# Exploring substitutions in a minibinder against a Smoothievirus peptidase

Target, a peptidase (possibly one domain of it) from an unclassified Smoothievirus: MGNPPRKVFDVNHKRGSGGEILGVRPGGYWFRVKLYESLADMHAEMADYVGRQPDSSVAGSFCWRGGAIPRSWFLGIMFLAREDLPKRTVIHESVHVAVRAVKKTLNRERLVMTDGTVGVRSEELVAYLSSEIAETLIDHLESEELVEW

Starting minibinder, 93 residues: NSKKDIVEFMKFLMENFKDTYKKAEEKGDKTFTKDEVAELVNEEIDFLKVNGLTDLASAFKKILDDYKNGKITTKELIDLLSKAVEAEEKKLQ

The target site combines strand residues, including Asp10, Asn12, Trp30 and Arg32, with loops carrying Lys14, Arg15, Gly28 and the stretch from Ile69 to Trp73. The binder meets it with two helices and the loop between them.

All structures and binding effects here are computed, not measured, and may be mistaken. Each mutant is built on and compared with the template, the best design so far.

## F9E and F32Q

Binder Phe9, in helix 1, lies against target Asn12, His13, Lys14, Gly28, Tyr29 and Trp30. Binder Phe32, in the loop, rests on target Arg71.

The F9E/F32Q form is predicted to grip the target far less tightly, and no reliable complex emerges. Replacing two aromatic rings with polar groups probably costs packing, though their effects cannot be separated.

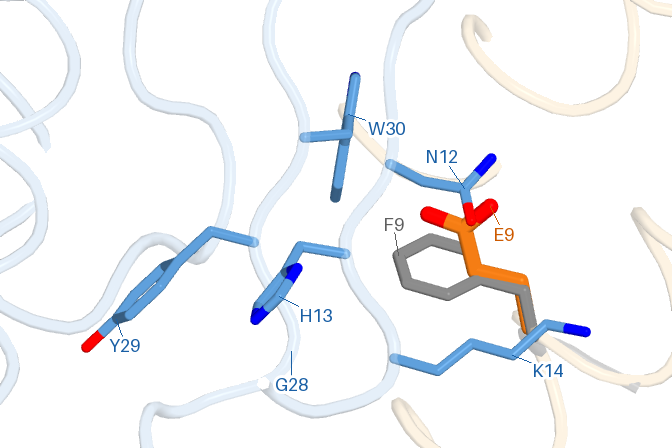
F9E overlaid on the template's pose near target Asn12, Tyr29 and Trp30, with the old side chain gray, the new one orange and target residues blue. Dashes in these pictures mark polar contacts in a single prediction; some don't hold up in repeat predictions, and the text doesn't count them.

## N16D and T20L

In helix 1, binder Asn16 touches target Trp73, and Thr20 touches target Arg71.

In the model, this pair seems to help binding. Asp16 stays against Trp73 and adds a salt bridge to target Arg15, while Leu20 contacts target Trp73 and Arg108. An acid plausibly suits the basic surroundings, and leucine the indole ring, but either could drive the gain. This mutant becomes the template.

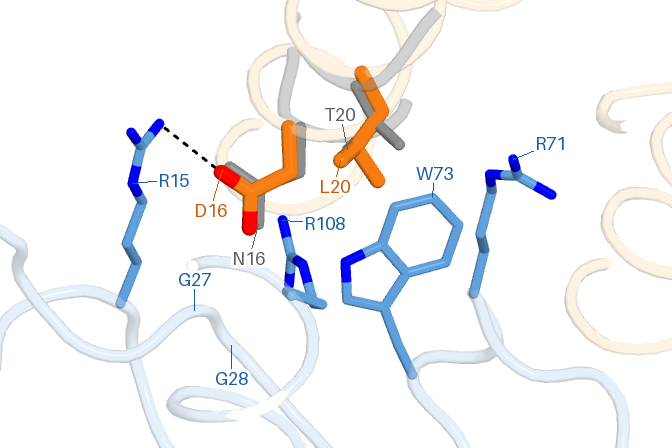
N16D and T20L with target Arg15, Arg71, Trp73 and Arg108.

## L13M and D29E

Binder Leu13, in helix 1, sits against target Gly28 and Trp73. Loop residue Asp29 forms a salt bridge with target Arg71.

Introducing L13M and D29E is expected to lower binding sharply, leaving no dependable binding geometry. Both substitutions preserve chemical character but lengthen the side chain, so a poorer fit at either position is possible.

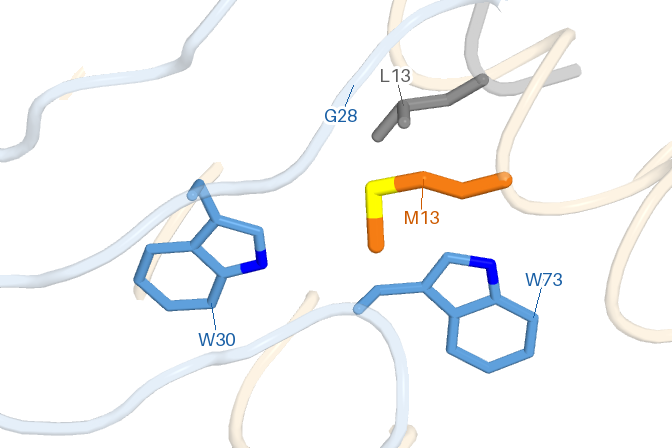
L13M beside target Gly28, Trp30 and Trp73.

## F9Y and F32R

In the template, binder Phe9 contacts target Asn12, His13, Gly28, Tyr29 and Trp30, while Phe32 still meets target Arg71.

This form has a much weaker predicted grip, and its placement is uncertain. Arg32 on the binder might repel the target arginine, or the tyrosine hydroxyl might fit poorly.

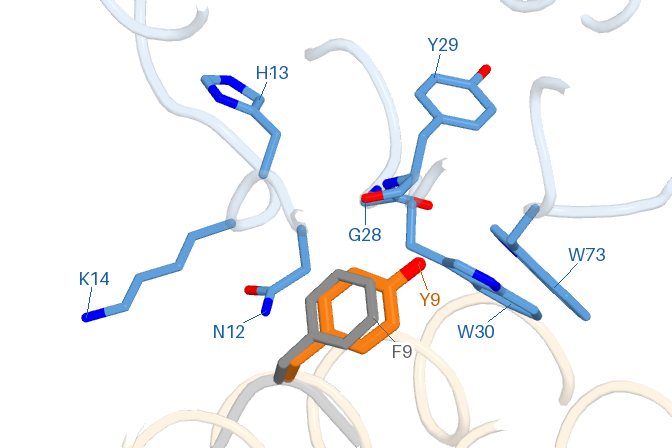
F9Y overlaid on the template's pose near target Asn12, Gly28 and Trp30.

## F9I and E44D

Binder Phe9 spans the patch between target Asn12 and Trp30, whereas Glu44, in helix 2, only grazes target Trp73.

These substitutions seem to hurt modelled binding badly, and no convincing complex forms. Phe9's wider contacts make F9I the likelier cause, since branched isoleucine cannot reproduce a flat ring, but E44D may contribute.

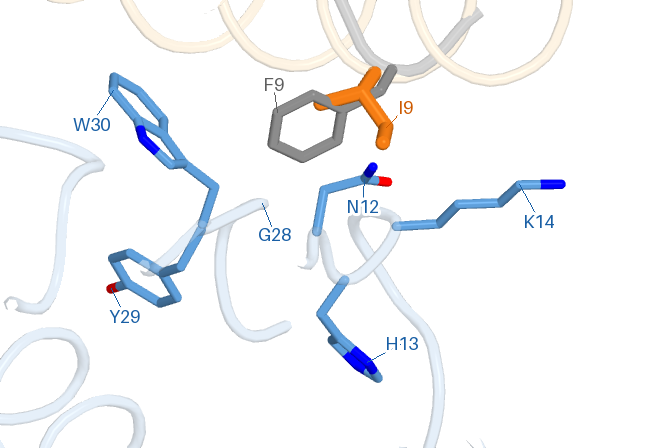
F9I overlaid on the template's pose near target His13, Tyr29 and Trp30.

## D16N and F47M

Binder Asp16 pairs with target Arg15 and touches Trp73. Phe47, in helix 2, covers target Asp10 and Trp30.

Introducing D16N and F47M lowers predicted binding. Asn16 keeps Trp73 but loses the salt bridge, and Met47 keeps only Trp30. Lost charge and reduced packing could each matter, and a new salt bridge from binder Glu43 to target Arg65 apparently fails to compensate.

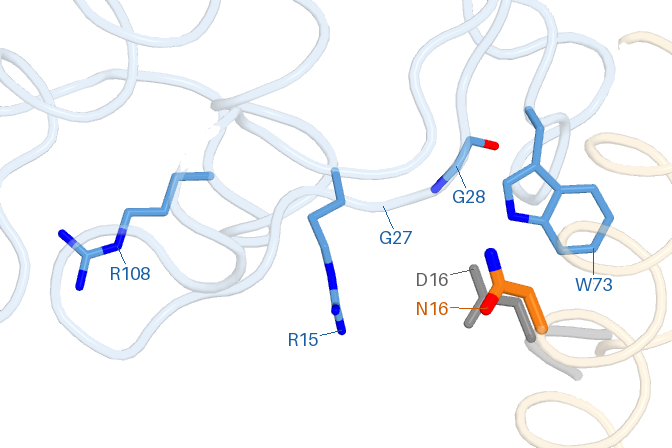
D16N with target Arg15, Trp73 and Arg108.

## F9W and L20Q

Binder Phe9 occupies the patch around target Tyr29, and Leu20 lies against target Trp73 and Arg108.

The F9W/L20Q form is computed to hold the target far less tightly. Trp9 shifts toward target Asp10 and Val11, leaves His13, Gly28 and Tyr29, and hydrogen bonds to the Gly27 backbone. Gln20 turns to target Arg71, bonding to its backbone. Binder Leu13 and Phe17 also lose contacts, suggesting that one or both substitutions unsettle helix 1 despite the new hydrogen bonds.

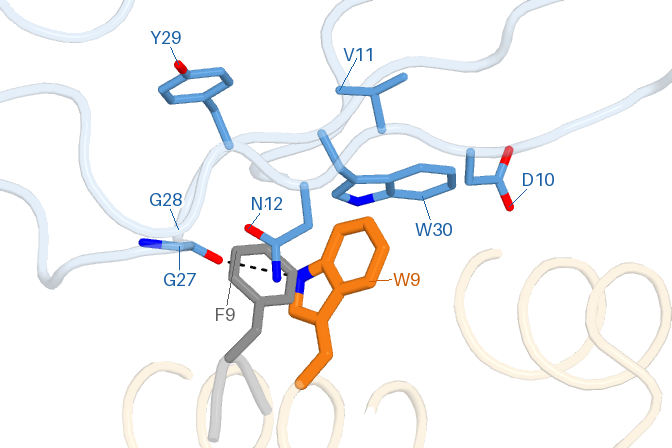
F9W with target Asp10, Val11, Gly27 and Trp30.

## F9Y

This mutant adds just a hydroxyl to binder Phe9, the ring nestled among target Asn12, His13, Gly28, Tyr29 and Trp30.

F9Y alone seems very damaging to predicted binding, with no trustworthy complex. The patch may lack room or a partner for the hydroxyl. The earlier F9Y/F32R loss therefore need not involve F32R.

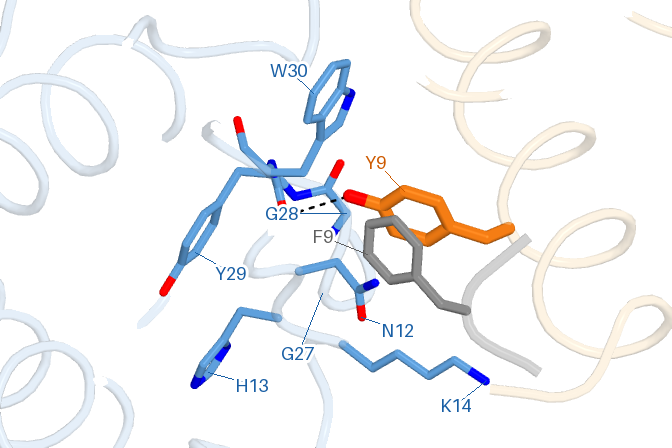
F9Y among target Asn12, His13, Tyr29 and Trp30.

## E8I and F32I

Binder Glu8, in helix 1, makes a salt bridge with target Lys14, and Phe32 leans on target Arg71.

Introducing E8I and F32I is predicted to reduce binding. Ile8 finds no lasting partner, while Ile32 still reaches Arg71. The missing charge pair may be responsible, or isoleucine may cover arginine less well than a ring does.

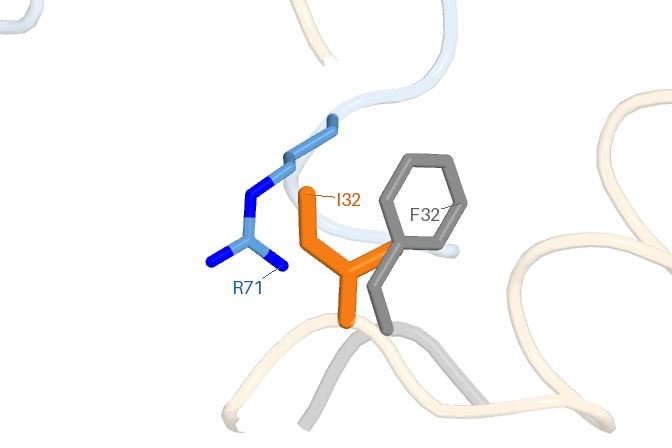
F32I beside target Arg71.

## F47V

Binder Phe47 extends from helix 2 onto target Asp10 and Trp30.

The F47V form is expected to grip far more weakly, and the model cannot place it with confidence. Valine is probably too short to cover this strand surface, and it is less favorable in a helix.

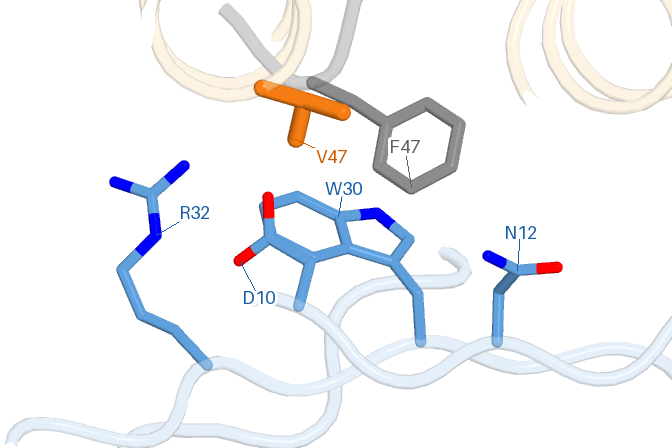
F47V with target Asp10, Asn12, Trp30 and Arg32.

## E36N and F47Y

In helix 2, binder Glu36 touches target Ile69 and pairs with Arg71, while Phe47 meets target Asp10 and Trp30.

Together these substitutions seem to hurt computed binding severely, leaving the complex poorly defined. Asparagine cannot keep the salt bridge, and tyrosine brings a hydroxyl to a packed surface. Either might explain the loss.

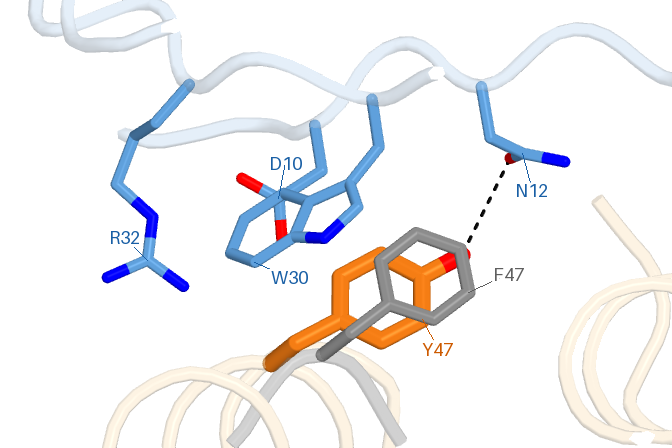
F47Y near target Asp10, Trp30 and Arg32.

## L20I

Binder Leu20 contacts target Trp73 and Arg108.

Introducing its isomer is predicted to lower binding. Ile20 touches target Arg71 instead, and the salt bridges from binder Glu8 to target Lys14 and binder Glu36 to Arg71 disappear. With size and hydrophobicity nearly unchanged, branching next to the backbone is the likely problem.

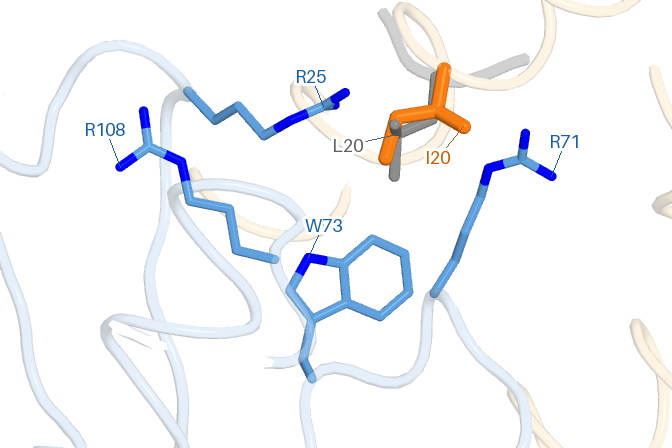
L20I with target Arg25, Arg71, Trp73 and Arg108.

## D16I and L20V

Binder Asp16 and Leu20 both touch target Trp73, with Asp16 also pairing with target Arg15 and Leu20 reaching Arg108.

The D16I/L20V form has a far weaker modelled grip and no credible docked arrangement. It removes an acid and puts two beta-branched residues into helix 1. This fits the L20I result, although neither substitution is isolated here.

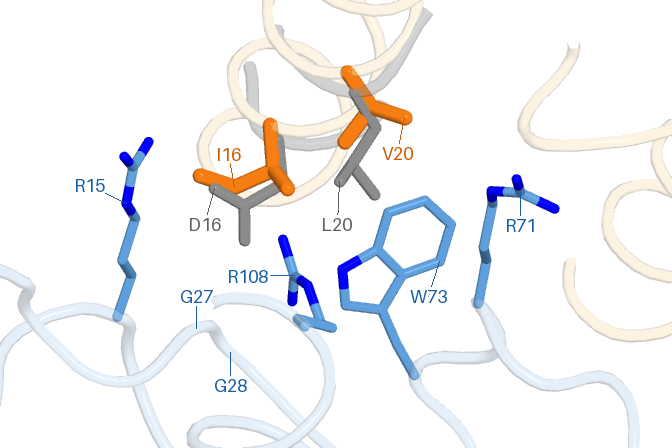
D16I and L20V overlaid on the template's pose near target Arg15, Trp73 and Arg108.

## V50Q

Binder Val50, in helix 2, touches target Arg32.

V50Q seems to help predicted binding. Gln50 keeps that contact, reaches target Val8 and hydrogen bonds to its backbone. The longer side chain probably lets its amide satisfy an exposed backbone group on the strand. This mutant becomes the template.

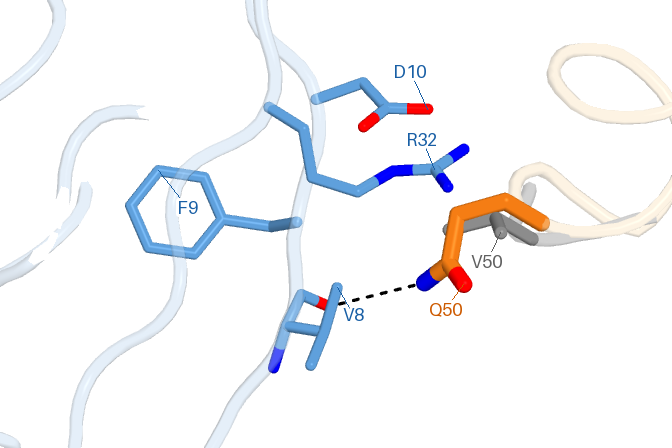
V50Q with target Val8, Phe9, Asp10 and Arg32.

## F12W and L13H

In helix 1, binder Phe12 lies on target Arg15, Gly27 and Gly28, and Leu13 on target Gly28 and Trp73.

Introducing F12W and L13H is expected to leave binding about the same. Trp12 contacts target Lys14 and Arg15, while His13 on the binder retains Trp73. The glycine contacts go, but other packing may offset them. The template stays unchanged.

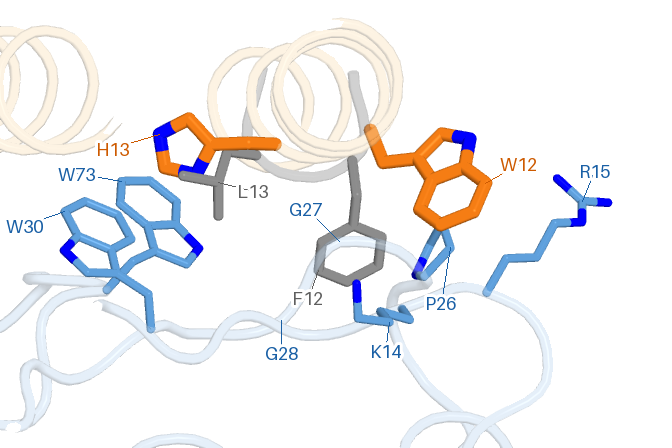
F12W and L13H with target Lys14, Arg15, Gly28 and Trp73.

## L40T

Binder Leu40, in helix 2, fits against target Ile69, Arg71, Ser72 and Trp73.

The L40T form is predicted to grip less tightly. Thr40 reaches only Trp73. Binder Asp29 also loses its salt bridge to Arg71, Glu36 its hydrogen bond to the Arg71 backbone, and Glu39 its Ile69 contact. Leucine's bulk probably seats this loop for the surrounding interactions.

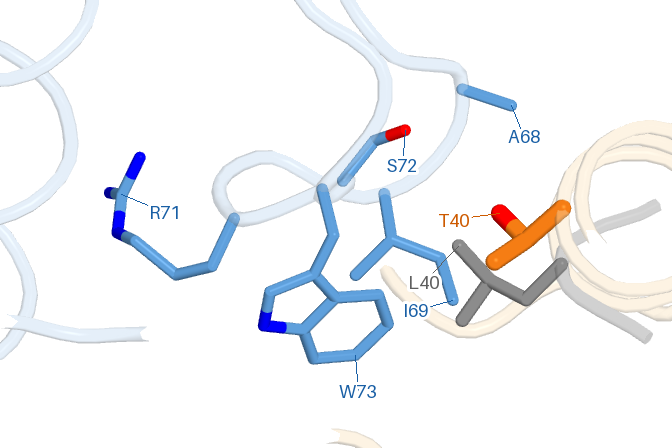
L40T with target Ile69, Arg71, Ser72 and Trp73.

## The resulting design

The best design carries N16D, T20L and V50Q, and is predicted to bind far better than the starting one.

Final sequence: NSKKDIVEFMKFLMEDFKDLYKKAEEKGDKTFTKDEVAELVNEEIDFLKQNGLTDLASAFKKILDDYKNGKITTKELIDLLSKAVEAEEKKLQ

Its interface is modelled with confidence, though some partners shift. Binder Asp16 now pairs with target Arg25 and Arg108 and hydrogen bonds to Trp73, while binder Asp5 takes over target Lys14.

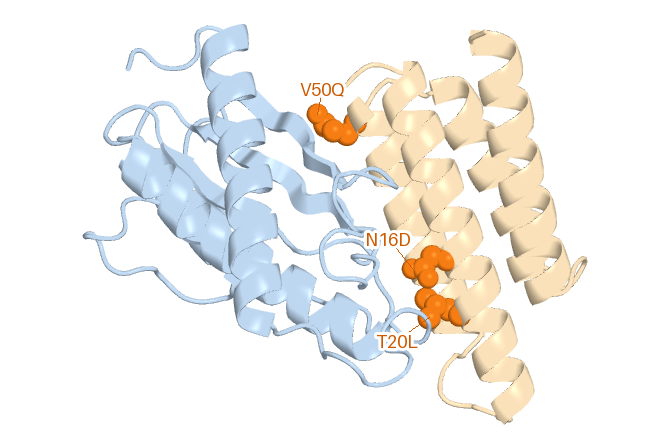
The final complex, with the target pale blue, the binder pale orange and side chains that differ from the start as orange spheres.

## What this target wants

The predictions favor phenylalanine at binder positions 9 and 47, both against target Trp30, and leucine at 20 and 40, both against target Trp73. Every mutant altering these positions fares worse, and each position has a single substitution supporting that preference.

Around this core, they favor acids facing the target's basic residues: Asp16 among the arginines, and Asp29 and Glu36 at Arg71. Those acids are only changed alongside other substitutions, so the evidence is weaker. At position 50, they favor glutamine reaching the target Val8 backbone. Positions 12 and 13 accept at least one alternative pair.

The models argue against an added hydroxyl at 9, smaller side chains at 40 or 47, and beta branching at 20. Against this target, even a chemically conservative substitution can carry a large predicted cost.